A binder for the polymerase beta nucleotidyltransferase domain-containing protein from Eubacteriales faces a mixed chemical problem. The site combines greasy side chains, charges of both signs and loops with exposed backbone. Covering the greasy parts can be favorable, but any polar group buried along the way needs a partner to replace the water it loses.

The target sequence: MSEQIYSLDEIFAAVLPLLKKYHAERAILFGSYARQEADAASDIDLLVVGGKDFDLTDVLCIAEELHCALGKPVDVYELREINPQSALYDAILAEGVQIA

The starting antibody Fv, with heavy-chain and light-chain variable domains: VH: EVQLVESGGGLVQPGGSLRLSCAASGFDILKYEMNWVRQAPGKGLEWVGEIEPLLLGSTTHYAESVKGRFTISRDDSKNSLYLQMNSLKTEDTAVYYCARLNEEYSGGNLEKLGLDPWGQGTTVTVSS VL: DIVMTQTPLSLSVTPGQPASISCKSSQSLLDGNGINYLNWVLQKPGQSPQRLIYEASNRDSGVPDRFSGSGSGTDFTLKISRVEAEDVGVYYCMQDRDLITFGQGTKLEIK

Residues are numbered sequentially along each chain, not by an antibody convention. All structures and outcomes here are computed predictions, untested by experiment. Each round is compared with the working design, the best variant up to that point.

Problem: Does mutating heavy-chain lysine 31 to glutamate undermine what the starting design does well?

Solution: Yes, predicted binding suffers badly. The lysine, in CDR-H1, forms a salt bridge with target Asp90, hydrogen-bonds to the backbone of target Pro84 and lies against target Tyr89 and Leu93. With glutamate, no reliable binding arrangement emerges. Losing those interactions is a likely cause, perhaps compounded by placing one acid beside another. Lysine stays.

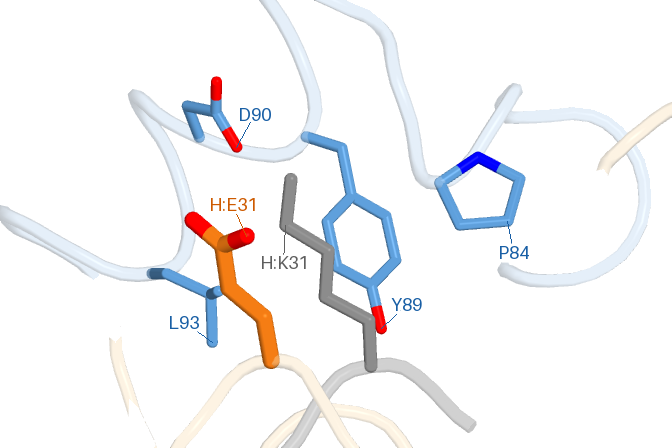
Heavy-chain lysine 31 (old side chain, gray) to glutamate (new, orange), with target Pro84, Tyr89, Asp90 and Leu93 in blue. Throughout, dashed lines are the polar contacts of just the one model drawn; the text goes by what most predictions agree on, which may be fewer bonds.

Problem: Is heavy-chain glycine 57 to tyrosine, together with heavy-chain glycine 108 to asparagine, deleterious?

Solution: Yes, severely so in the prediction. Heavy-chain Gly57 only grazes target Arg26, as heavy-chain Gly108 does target Arg80, yet the variant cannot be placed with confidence. Glycine allows tight turns and close approaches that larger residues may prevent, but this round cannot separate the two mutations. Both are dropped.

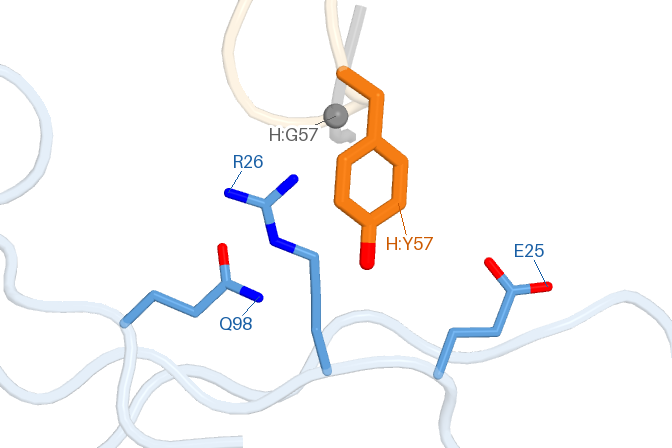
Heavy-chain glycine 57 to tyrosine, with target Glu25, Arg26 and Gln98.

Problem: With heavy-chain leucine 55 to isoleucine and light-chain arginine 97 to tyrosine, does the antibody hold on more tightly?

Solution: Seemingly yes, its modelled grip tightens. Heavy-chain Ile55, in CDR-H2, keeps leucine's hydrophobic contacts with target Leu79, Tyr89, Ile92 and Leu93, though a backbone hydrogen bond to target Arg26 goes. In CDR-L3, where arginine had no stable contact, light-chain Tyr97 rests against target Lys52 and hydrogen-bonds to it through its own backbone.

The antibody also shifts: heavy-chain Lys31 and Tyr32 settle against target Pro84, and that lysine trades contact with target Leu93 for a backbone hydrogen bond to target Tyr89. Removing a positive charge near target Lys52 may help, but neither mutation is tested alone. Both enter the working design.

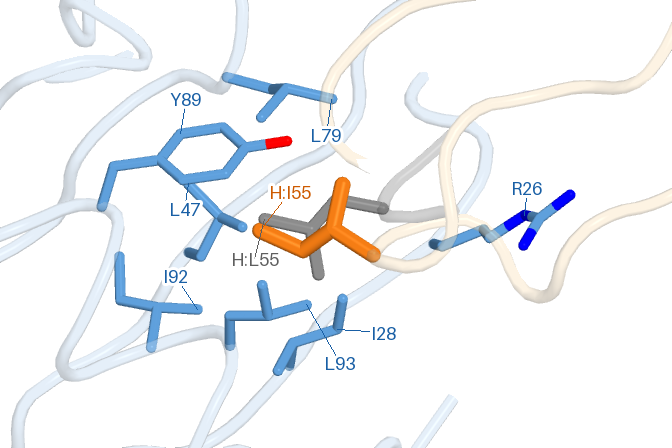
Heavy-chain leucine 55 to isoleucine, with target residues including Arg26, Leu79, Tyr89, Ile92 and Leu93.

Problem: Is heavy-chain glutamate 104 to phenylalanine an upgrade?

Solution: No, it is a predicted downgrade. Either residue merely brushes target Arg80. Nearby, heavy-chain Glu103 gains a salt bridge to that arginine, but light-chain Asn33 loses its hold on target Leu56, and light-chain Tyr37 leaves target Lys52. The cost may therefore be indirect, paid on the light-chain side. Glutamate stays.

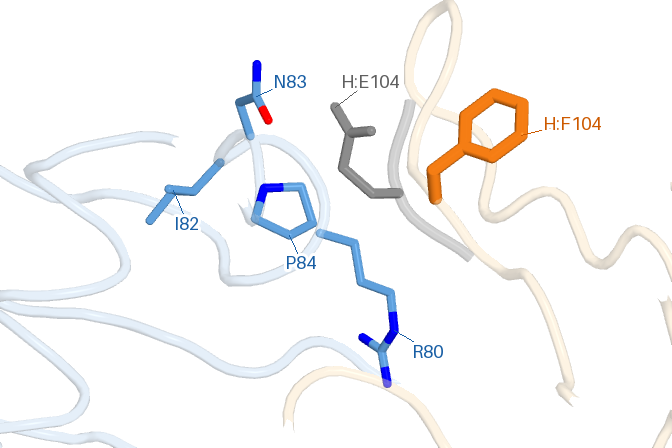
Heavy-chain glutamate 104 to phenylalanine, with target Arg80, Ile82, Asn83 and Pro84.

Problem: Suppose we change heavy-chain lysine 31 to aspartate. Would that be an upgrade?

Solution: No, a steep computed downgrade. Lysine links target Pro84, Tyr89 and Asp90, whereas the aspartate variant has no dependable placement. Like glutamate, aspartate can neither donate lysine's side-chain hydrogen bond nor pair with an acid, which plausibly explains both results.

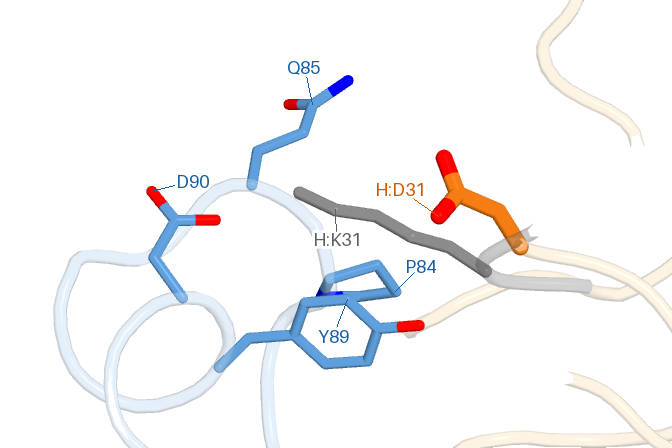
Heavy-chain lysine 31 to aspartate, with target Pro84, Gln85, Tyr89 and Asp90.

Problem: Does binding rise after mutating light-chain asparagine 33 to histidine?

Solution: No, predicted binding falls sharply. This CDR-L1 asparagine hydrogen-bonds to the backbone of target Phe54 and Leu56 and nestles against the leucine. Histidine only skims target Phe54 and Asp55, and a new contact between heavy-chain Leu110 and target Arg80 does not compensate. The ring probably cannot reproduce the compact amide's bonding geometry.

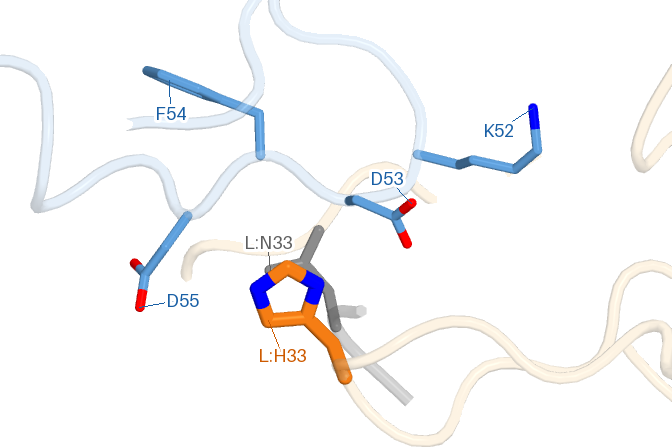
Light-chain asparagine 33 to histidine, with the old binder laid onto the new pose beside target Lys52, Asp53, Phe54 and Asp55.

Problem: Does heavy-chain asparagine 109 to aspartate undermine the working design?

Solution: No, it keeps pace in the prediction. Asparagine has no lasting target contact, and aspartate just reaches target Asn83. A backbone hydrogen bond between heavy-chain Tyr105 and target Arg80 disappears without evident cost. With no clear gain, the mutation is left behind.

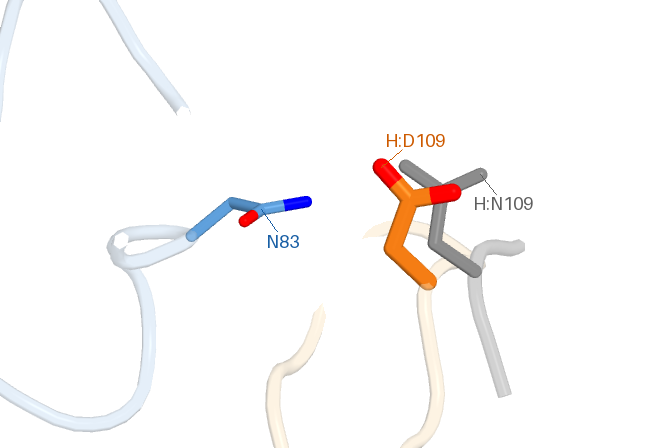
Heavy-chain asparagine 109 to aspartate, with target Asn83.

Problem: Is heavy-chain tyrosine 32 to asparagine, paired with light-chain aspartate 96 to asparagine, deleterious?

Solution: No, the pair is computed to be roughly neutral. Heavy-chain positions 31 and 32 stop leaning on target Pro84, while light-chain position 96 remains at the fringe of target Lys52. Meanwhile, heavy-chain Tyr105 and Leu110 gain hydrogen bonds to the backbone of target Glu81 and Arg80, respectively. Gains may offset losses, and neither mutation is kept.

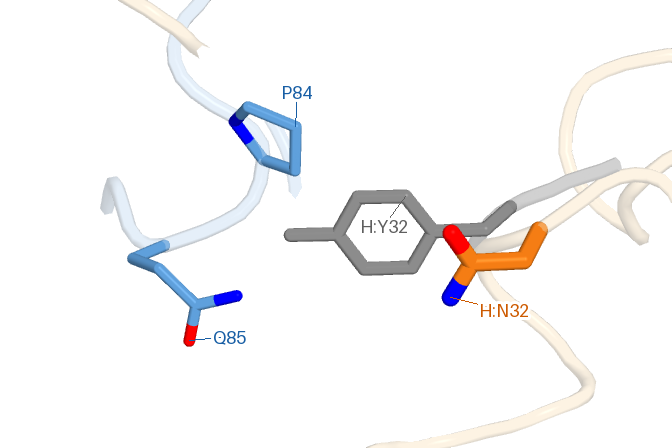
Heavy-chain tyrosine 32 to asparagine, with target Pro84 and Gln85.

Problem: Does heavy-chain threonine 59 to aspartate give a tighter hold?

Solution: Seemingly not; the modelled grip stays similar. Threonine makes no consistent contact, while aspartate forms a salt bridge with target Arg26. However, heavy-chain Leu56 loses contact with that arginine. This trade, or the cost of drawing charges out of water, may cancel the benefit. Threonine stays.

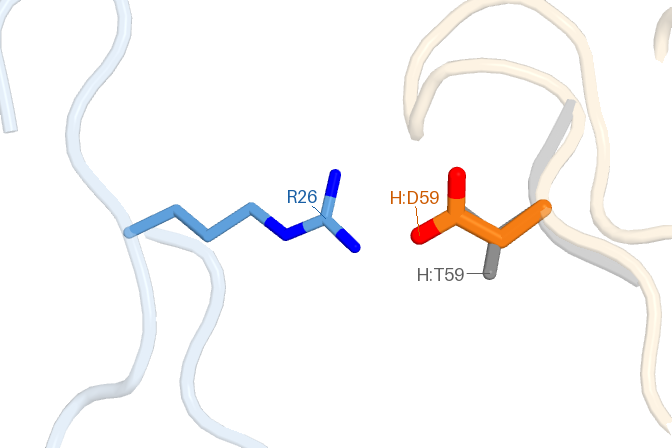
Heavy-chain threonine 59 to aspartate, with target Arg26.

Problem: Is heavy-chain leucine 30 to tyrosine an upgrade?

Solution: No, the prediction makes it a downgrade. Leucine has no regular target partner, whereas tyrosine meets target Leu93, and heavy-chain Tyr105 gains contact with target Arg80. These added contacts do not explain the decline. The working design is unchanged.

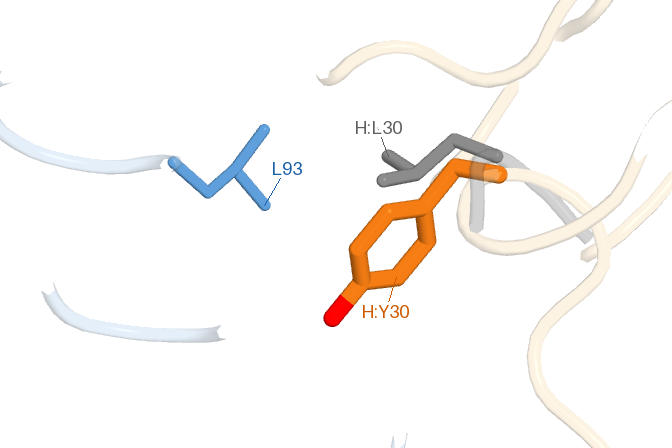
Heavy-chain leucine 30 to tyrosine, with target Leu93.

Problem: Suppose we switch light-chain asparagine 33 to aspartate. Would binding improve?

Solution: No, it is a large predicted downgrade. Asparagine's bonds to the backbone of target Phe54 and Leu56 give way to an uncertain complex. Aspartate has almost the same shape but carries a charge and lacks the amide's hydrogen-bond donor. Together with histidine's result, this suggests that both chemistry and geometry matter here.

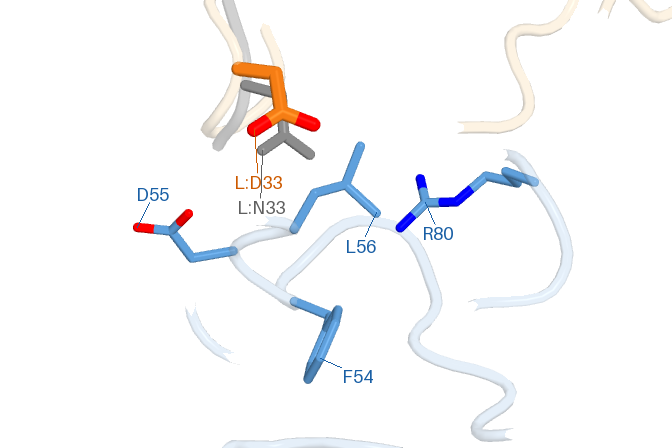
Light-chain asparagine 33 to aspartate, laid onto the earlier design's pose beside target Phe54, Asp55, Leu56 and Arg80.

Problem: Does binding rise with light-chain glycine 32 to alanine?

Solution: Yes, computed binding rises. Glycine hardly reaches target Lys52, but alanine makes a backbone-to-backbone hydrogen bond with it and tucks against target Asp53 and Phe54. The methyl group adds a little contact surface and may steady CDR-L1 in a shape that matches the target loop. Alanine joins the working design.

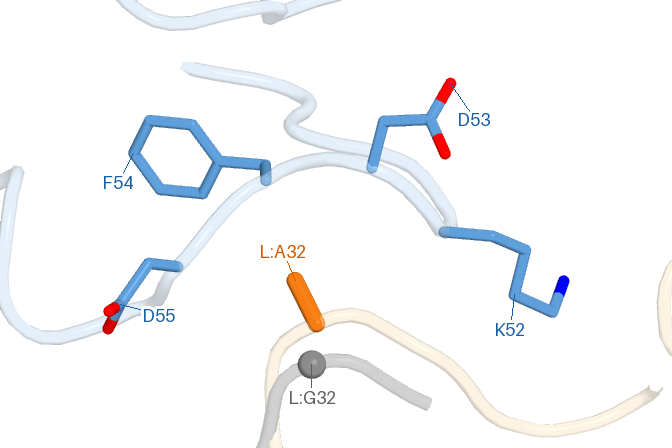
Light-chain glycine 32 to alanine, with target Lys52, Asp53, Phe54 and Asp55.

Problem: Does heavy-chain lysine 31 to tryptophan undermine the working design?

Solution: Yes, the predicted damage is heavy. Lysine's ties to target Pro84, Tyr89 and Asp90 are replaced by no convincing fit at all. Tryptophan is bulky and neutral, so acid repulsion cannot account for every loss at this position. The missing flexible, positively charged side chain is a likelier common cause.

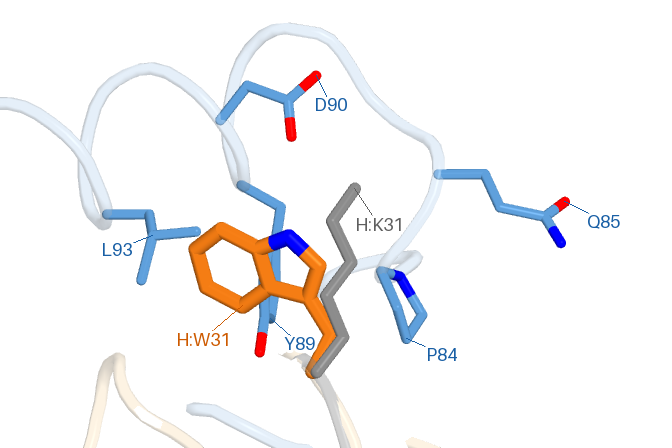
Heavy-chain lysine 31 to tryptophan, laid onto the earlier design's pose beside target Pro84, Gln85, Tyr89, Asp90 and Leu93.

Problem: Is heavy-chain lysine 31 to leucine deleterious?

Solution: Yes, modelled binding is far weaker. Leucine still touches target Tyr89 but loses the hydrogen bonds and the salt bridge to target Asp90. The antibody shifts, breaking the salt bridge from light-chain Asp31 to target Arg80 and parting light-chain Ala32 from target Phe54. Hydrophobic contact alone appears insufficient here, and lysine remains.

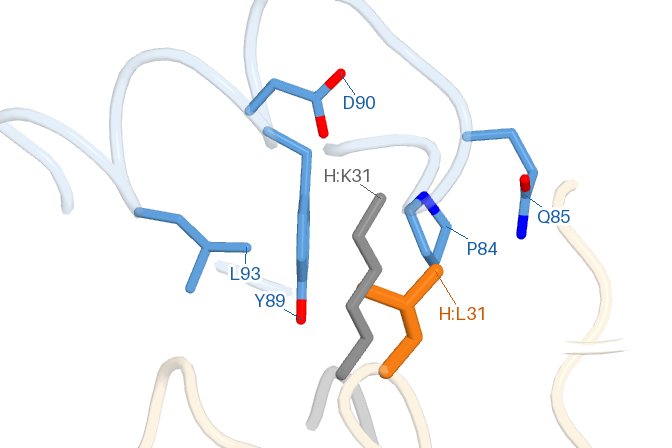
Heavy-chain lysine 31 to leucine, with target Pro84, Gln85, Tyr89, Asp90 and Leu93.

Problem: Does combining heavy-chain tyrosine 105 to lysine with light-chain asparagine 33 to phenylalanine tighten the hold?

Solution: Seemingly not; the predicted grip loosens greatly. The CDR-H3 tyrosine lies against target Arg80 and Glu81, and the asparagine bonds to target Phe54 and Leu56. Without them, no trustworthy arrangement appears. Phenylalanine's side chain cannot make those hydrogen bonds, and lysine may repel the arginine, but their shares of the damage are unknown. Neither is kept.

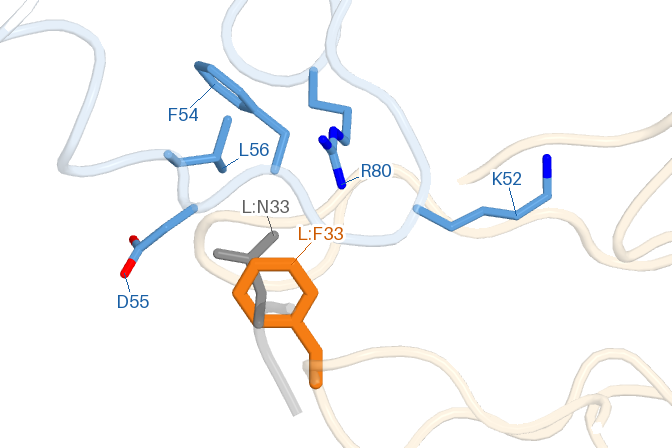
Light-chain asparagine 33 to phenylalanine, with target Lys52, Phe54, Asp55, Leu56 and Arg80.

The best design overall carries heavy-chain leucine 55 to isoleucine, light-chain arginine 97 to tyrosine and light-chain glycine 32 to alanine. It is predicted to bind far better than the start, with moderate confidence in the modelled interface.

Its sequence: VH: EVQLVESGGGLVQPGGSLRLSCAASGFDILKYEMNWVRQAPGKGLEWVGEIEPLILGSTTHYAESVKGRFTISRDDSKNSLYLQMNSLKTEDTAVYYCARLNEEYSGGNLEKLGLDPWGQGTTVTVSS VL: DIVMTQTPLSLSVTPGQPASISCKSSQSLLDANGINYLNWVLQKPGQSPQRLIYEASNRDSGVPDRFSGSGSGTDFTLKISRVEAEDVGVYYCMQDYDLITFGQGTKLEIK

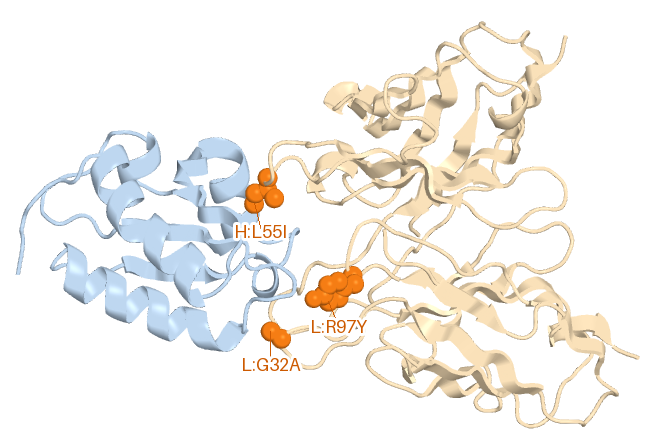
The final complex, with the target pale blue, the binder pale orange and side chains that differ from the start as orange spheres.

On the heavy-chain side, the predictions favor Lys31, whose long, positive side chain reaches both target Asp90 and the backbone of target Pro84. Aliphatic residues at heavy-chain positions 54 to 56 cover target Val49, Leu79, Tyr89, Ile92 and Leu93. Heavy-chain Glu52 pairs with target Arg26, and heavy-chain Tyr105 meets target Arg80 and Glu81, though neither role is tested in isolation.

On the light-chain side, they favor a small Ala32 and the neutral amide of Asn33 along the target backbone from Lys52 to Leu56. Light-chain Asp31, Tyr37 and Tyr97 surround target Lys52, with the aspartate also bridging to target Arg80.

The predictions discourage replacing heavy-chain Lys31 or light-chain Asn33, enlarging heavy-chain Gly57 and Gly108 together, and introducing heavy-chain Tyr30 or Phe104. They favor extra contact only selectively, so preserving the existing polar anchors comes first.